# Mutating a nanobody against a tRNA-binding protein

The surface this nanobody covers is a patch of beta strands and neighboring loops on a tRNA-binding protein. The strands offer hydrophobic side chains and accessible backbone, while a loop near the C terminus carries both positive and negative charges.

Target sequence, possibly a single domain of the protein: MLSWEDFKKVEMRVGTVLRASAFSEARSPAYKIEIDMGELGILKTSAQITELYNTDDLVGKQVIAVVNFPKKQIANFMSECLILGVLGDDKGVTLLTADKPVKNGSLIG

Starting nanobody: QVQLQESGGGLVQAGGSLRLSCAAAGRTDSIYSMGWFRQAPGKEREFVGTMFGSDGSTYYADSVKGRFIISRDNAKNTVYLQMNSLKPEDTAVYYCAAFSYDSRTRKFYAYWGQGTQVTVSS

Here is the predicted structure of the unmutated complex.
Amino acid sequence: MLSWEDFKKVEMRVGTVLRASAFSEARSPAYKIEIDMGELGILKTSAQITELYNTDDLVGKQVIAVVNFPKKQIANFMSECLILGVLGDDKGVTLLTADKPVKNGSLIG
Amino acid sequence: QVQLQESGGGLVQAGGSLRLSCAAAGRTDSIYSMGWFRQAPGKEREFVGTMFGSDGSTYYADSVKGRFIISRDNAKNTVYLQMNSLKPEDTAVYYCAAFSYDSRTRKFYAYWGQGTQVTVSS
Repeated sequence: MLSWEDFKKVEMRVGTVLRASAFSEARSPAYKIEIDMGELGILKTSAQITELYNTDDLVGKQVIAVVNFPKKQIANFMSECLILGVLGDDKGVTLLTADKPVKNGSLIG
Repeated sequence: QVQLQESGGGLVQAGGSLRLSCAAAGRTDSIYSMGWFRQAPGKEREFVGTMFGSDGSTYYADSVKGRFIISRDNAKNTVYLQMNSLKPEDTAVYYCAAFSYDSRTRKFYAYWGQGTQVTVSS
């Protein structure tokens, strides 16, 4: 079963979206996203979140991401984290955020 | 509901220094972070640095770390970018950004200034 040590292996942190743009090289509609993760620096990722958000909705928004996956090359783009969202809604992926603004890089526990 | 005005841009020799200012007006109590971005001709706008509003923590792009310093006034309405040891590669239009959170609507907003030109001659 899940242990506390297992839970700690997934490093999740809060960051602020600095930039979002169309990821035209992706096979499915997606955005390329740059996230200010504080002490961890700027992390890049892509996310299939085009159904509920335009790029202007994303800039300045705080998101939660897993930051300790191995980096993954997607076409000409290096993904460095995974933004968390609510799955299973037929209207699209809804993003998670902190209830109030917090310091970038803050740990989720 | 937030208006930003940058100032302090100009022409400076390589190795020199320049200080940019960004004055925020309007609903400034909703701002949780302010920062600086820049855009050189033919390039995408890039992150320079940010300051978190509550504790003043700062984070910088690697290309400017150790040379640029973000600070703010006591009233927390004006953010500064002290640029030292300037290089021709720092030539760009510099933009101030304010990121705000409206607790009533639970929405995040980004506000941008008009930009100020910095030109570093060799």

Numbering runs sequentially along each chain, with no antibody scheme. Every structure and outcome here is computed, with effects judged from how a model rates the predicted interface, and nothing is measured. Each trial mutates the template, meaning the best design so far, and is compared with it.

## Trial 1: Y59R+F108I

The binder's Y59, in CDR2, lies against target G38 and E39. Its F108, in CDR3, covers target G60, K61, Q62 and T97. The variant is a far poorer predicted binder, and the model cannot place it reliably. Arginine could in principle pair with E39, but both mutations remove a flat ring, which may matter more.

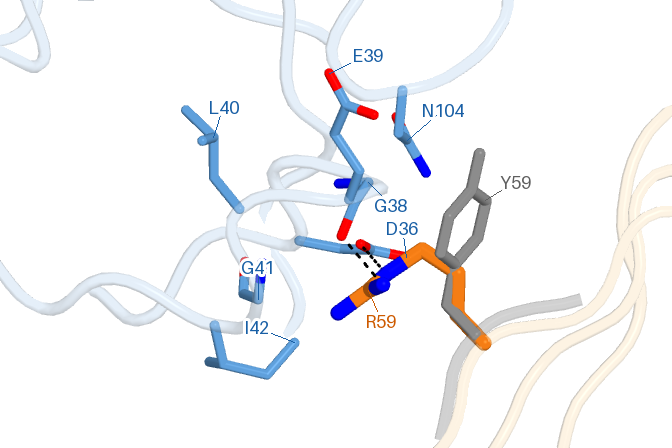
Y59R near target G38 and E39, with the old side chain gray, the new one orange and target residues blue. Only one of the repeated predictions is pictured each time, with dashes for its possible hydrogen bonds; the text goes by what most predictions agree on, which may be fewer bonds.

## Trial 2: F99Y+Y101V

In CDR3, F99 touches target T16, L18 and G60, while Y101 rests on target P101 and hydrogen bonds to the backbone of D99. This pair comes out far behind in the prediction, with no dependable docking. The added hydroxyl at 99 may suit its largely nonpolar surroundings badly, and valine lacks tyrosine's reach and polar tip.

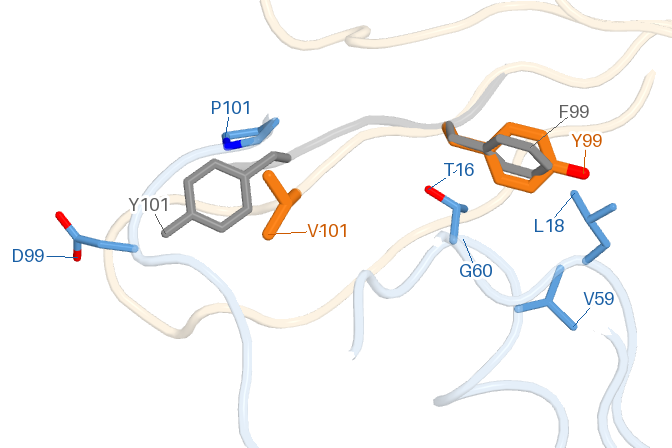
F99Y+Y101V laid onto the template's pose, with target T16, L18, G60, D99 and P101.

## Trial 3: F52L+F108Q

F52 in CDR2 leans on V102 and K103 of the target's C-terminal loop, and F108 spans target G60 to Q62 and T97. The calculation strongly disfavors the variant and leaves its position uncertain. Leucine offers less surface than phenylalanine and glutamine is polar, so both patches probably lose packing.

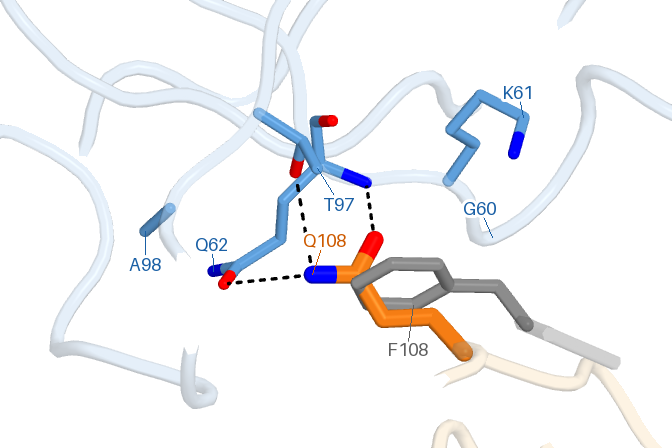
F108Q beside target G60, K61, Q62, T97 and A98.

## Trial 4: D55W+F108L

The binder's D55, in CDR2, forms a salt bridge with target K103, and F108 sits over the strand around target K61. The result is a much poorer predicted binder without a trustworthy pose. Tryptophan cannot balance lysine's charge, and leucine keeps the greasiness of F108 but not its shape. Either could be responsible.

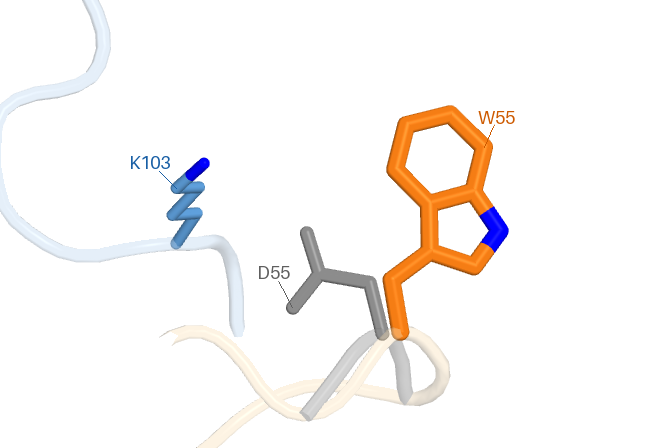
D55W laid onto the template's pose, next to target K103.

## Trial 5: Y59H+F108T

Both mutations replace rings: Y59 against target G38 and E39, and F108 against target G60 to Q62 and T97. The variant comes out behind in the prediction, again with an unresolved pose. Both new side chains are smaller and may leave gaps. Nothing in the contacts explains why the drop is milder than in trial 1.

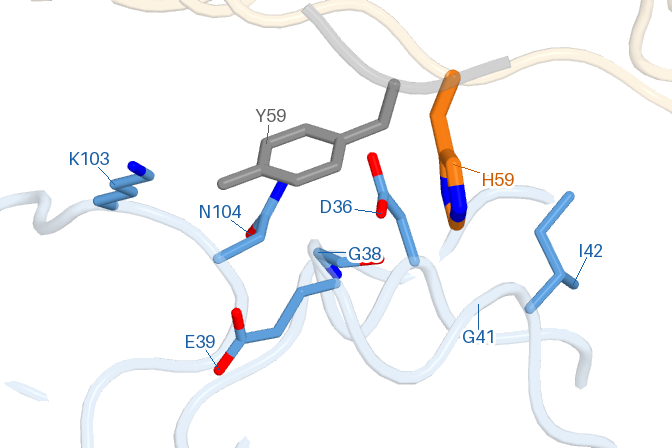
Y59H among target D36, G38, E39 and I42.

## Trial 6: F52M+Y101H

F52 contacts target V102 and K103, and Y101 meets the same loop at D99 and P101. The calculation disfavors this combination by a wide margin and finds no convincing complex. Flexible methionine and a shorter histidine may together loosen the hold on that loop.

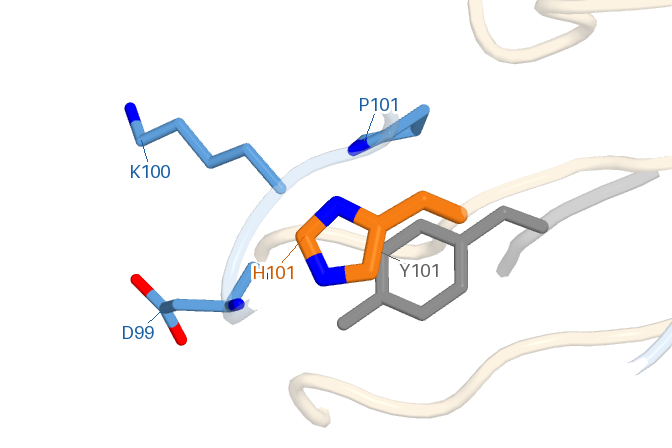
Y101H alongside target D99, K100 and P101.

## Trial 7: Y32S+Y101F

Y32 in CDR1 hydrogen bonds to the backbone of target G60 and touches Q62 and P101. The binder's Y101 shares that proline and bonds to the backbone of target D99. The mutant is a far poorer predicted binder, and its docking is unclear. Serine removes a ring from beside the proline, while phenylalanine drops the hydroxyl that likely makes the D99 bond.

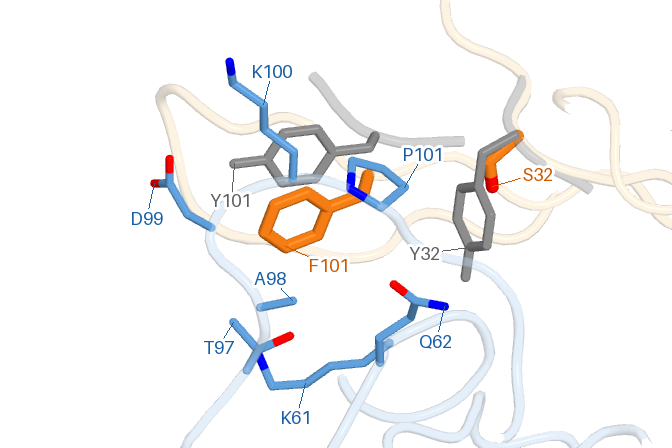
Y32S+Y101F laid onto the template's pose, with target Q62, D99 and P101.

## Trial 8: F52P+S57R

Both CDR2 positions face target K103: F52 lies along it and V102, and S57 hydrogen bonds to it. In the prediction the variant falls far behind, with no settled arrangement. Proline may distort CDR2 as well as removing the ring, and arginine would put a positive charge near the lysine.

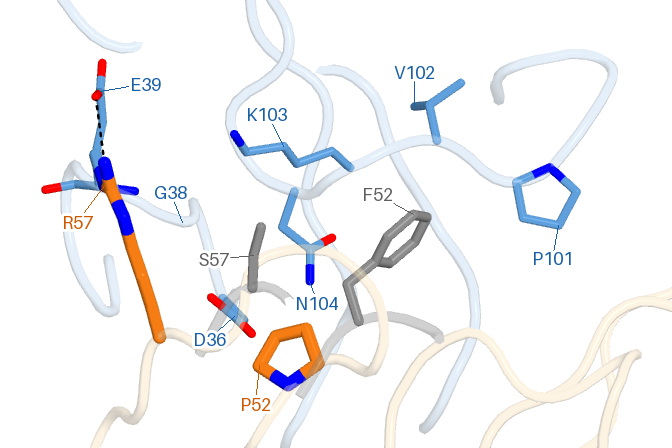
F52P+S57R facing target V102, K103 and N104.

## Trial 9: Y32S+F52I

Y32 reaches target G60, Q62 and P101, and F52 continues the coverage across V102 and K103. The pair is heavily disfavored by the calculation, which gives no reliable contacts. Losing neighboring aromatic side chains plausibly leaves much of this stretch uncovered.

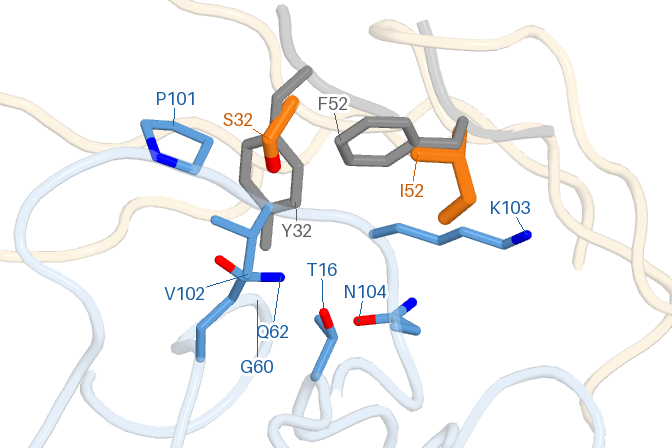
Y32S+F52I with target G60, Q62 and P101 through N104.

## Trial 10: F108S+A110V

In CDR3, A110 touches target V59, just beside the G60 to Q62 segment under F108. This is a much poorer predicted binder that the model cannot dock with confidence. Any extra contact from valine seems unlikely to replace a whole ring. The starting design is still the template.

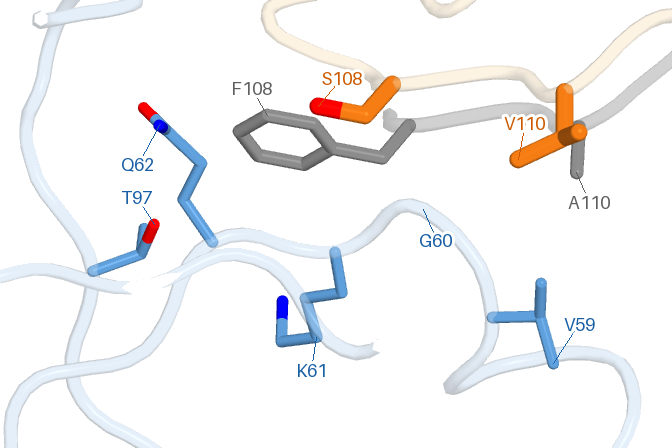
F108S+A110V over target V59 through Q62 and T97.

## Trial 11: Y32F+F108Y

One mutation takes the hydroxyl from Y32, which bonds to the backbone of target G60 and touches Q62 and P101. The other adds a hydroxyl to F108, over target G60 to Q62 and T97. The variant comes out ahead in the prediction and becomes the template.

F32 gives up the hydrogen bond, keeps Q62 and P101, and gains target T16. Y108 keeps the old ring's contacts and adds a hydrogen bond to the backbone of target A98. Preserving both rings while moving a hydroxyl to a new partner probably helps, though the credit cannot be divided between the mutations.

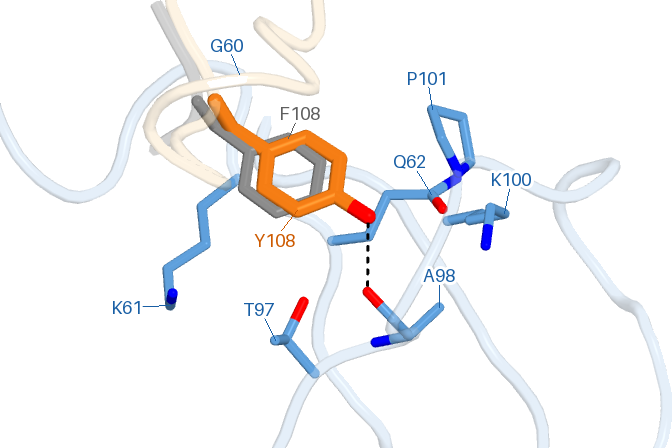
F108Y with target G60, K61, Q62, T97 and A98.

## Trial 12: F99S+A110M

The template's F99 covers target T16, L18 and G60, and A110 meets V59. The variant is a poorer predicted binder, so neither mutation is kept.

S99 only grazes T16, while M110 spreads across L18, V59 and G60, taking over some of the ring's former partners. Elsewhere, binder R106 loses a salt bridge to target D99, and binder R45 comes near the like-charged target R19. Methionine seems to compensate only partly, and these electrostatic changes may add to the cost.

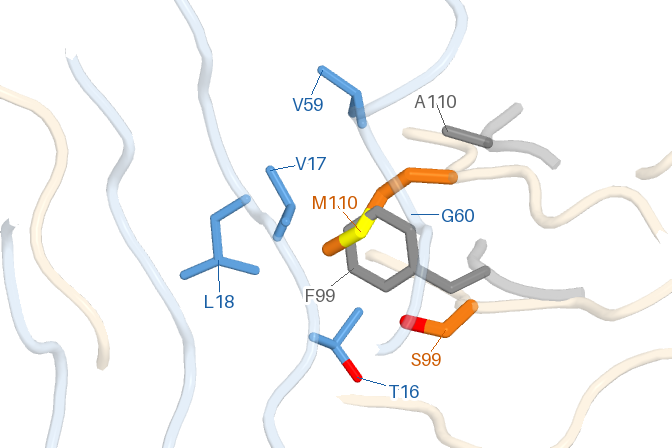
F99S+A110M beside target T16, L18, V59 and G60.

## Trial 13: Y108N+Y109R

Y108 covers target G60 to Q62 and T97 and bonds to the A98 backbone. Its CDR3 neighbor Y109 just brushes target V59 and G60. The calculation strongly disfavors the change, and the pose becomes uncertain. Asparagine can hydrogen bond but probably cannot span tyrosine's patch. Y109 makes little contact, although it could help shape CDR3.

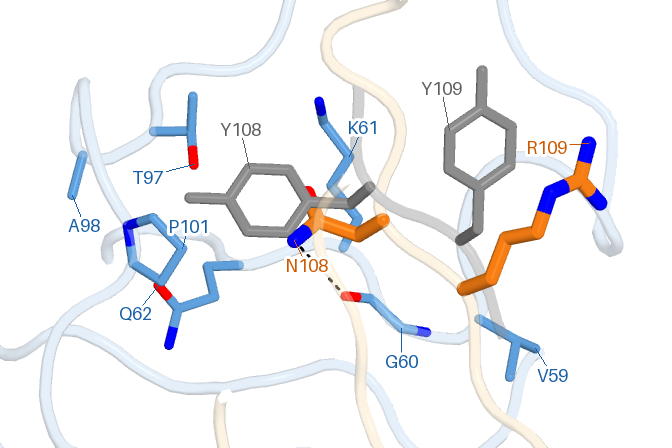
Y108N+Y109R near target V59 through Q62, T97 and A98.

## Trial 14: F52L+D55E

F52 rests against target V102 and K103, and D55 both touches K103 and pairs with its charge. The variant lands far behind in the prediction, without a credible complex. Glutamate preserves the charge, so suspicion falls on the lost ring, although a longer acid could also misalign the salt bridge.

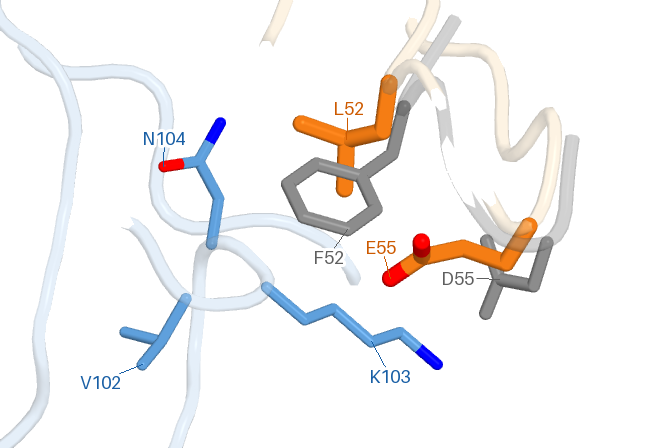
F52L+D55E next to target V102, K103 and N104.

## Trial 15: F32Y+Y108E

F32 touches target T16, Q62 and P101, while Y108 lies over G60 to Q62 and bonds to the A98 backbone. The outcome is a far poorer predicted binder with no clear placement. The starting design docks with tyrosine at 32, so glutamate is the likelier problem. Even with target K61 nearby, a negative charge appears to be no substitute for the ring.

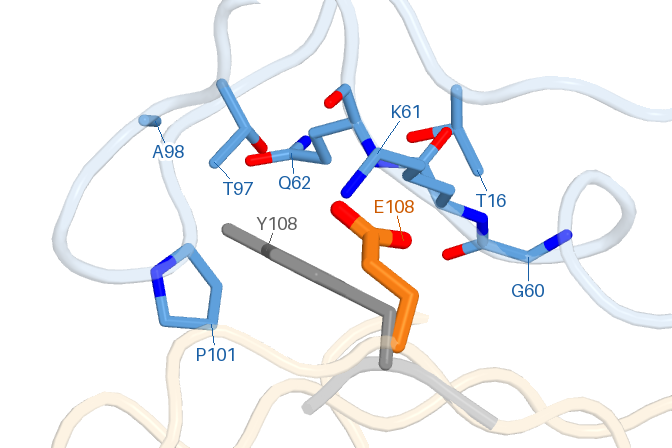
Y108E laid onto the template's pose, with target G60, K61, Q62 and A98.

## Trial 16: F52W+S57T

F52 lies against target V102 and K103, and S57 hydrogen bonds to K103. The calculation strongly favors this variant, which becomes the template.

W52 holds both contacts and extends to target N104. T57 retains the hydrogen bond and now also presses against K103. Binder F99 slips away from target T16. A broader ring and an extra methyl group likely enclose the loop more snugly, though neither mutation is tested alone.

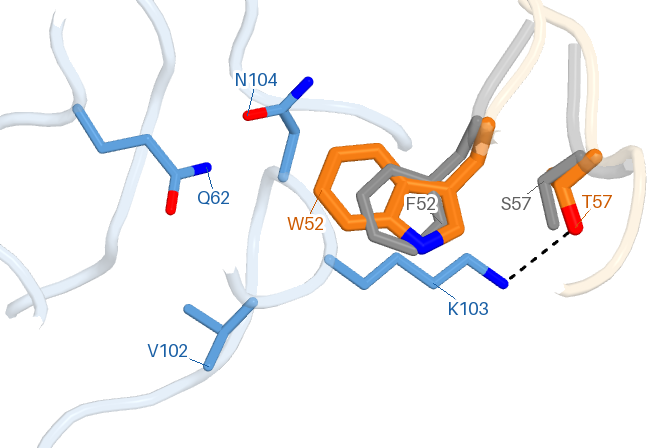
F52W+S57T around target V102, K103 and N104.

## What this target wants from a binder

The best design carries Y32F+F52W+S57T+F108Y. It is a far better predicted binder than the start, though the model is only moderately confident in its interface.

Final nanobody: QVQLQESGGGLVQAGGSLRLSCAAAGRTDSIFSMGWFRQAPGKEREFVGTMWGSDGTTYYADSVKGRFIISRDNAKNTVYLQMNSLKPEDTAVYYCAAFSYDSRTRKYYAYWGQGTQVTVSS

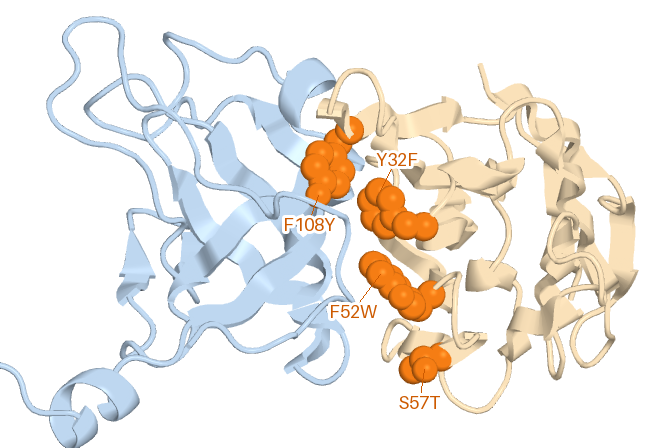
The final complex, with the target pale blue, the binder pale orange and side chains that differ from the start as orange spheres.

The predictions favor broad aromatic side chains. Binder position 108 does best with tyrosine, which covers target G60 to Q62 and bonds to the A98 backbone. Position 52 does best with tryptophan along target V102 to N104. F32 and Y101 meet target P101, F99 covers L18 and G60, and Y59 lies against G38 and E39.

Around target K103, the favored design keeps an acid at 55 and a small hydroxyl-bearing side chain at 57. Binder R106 pairs with target D99, and A110 touches V59. The framework, never mutated here, contributes too: F37 and F47 meet target L18, F47 also reaches I42, E44 pairs with R19, and T50 at the start of CDR2 hydrogen bonds to D36.

The main thing to avoid is giving up an interface ring. Every variant with a nonaromatic residue at 32, 52, 99 or 108 is disfavored, even when the replacement is hydrophobic, as is every variant that replaces Y59 or Y101. Because all mutations come in pairs, these preferences are inferred from patterns across trials. What the predictions favor are modest changes that keep the rings and add a contact at their edges.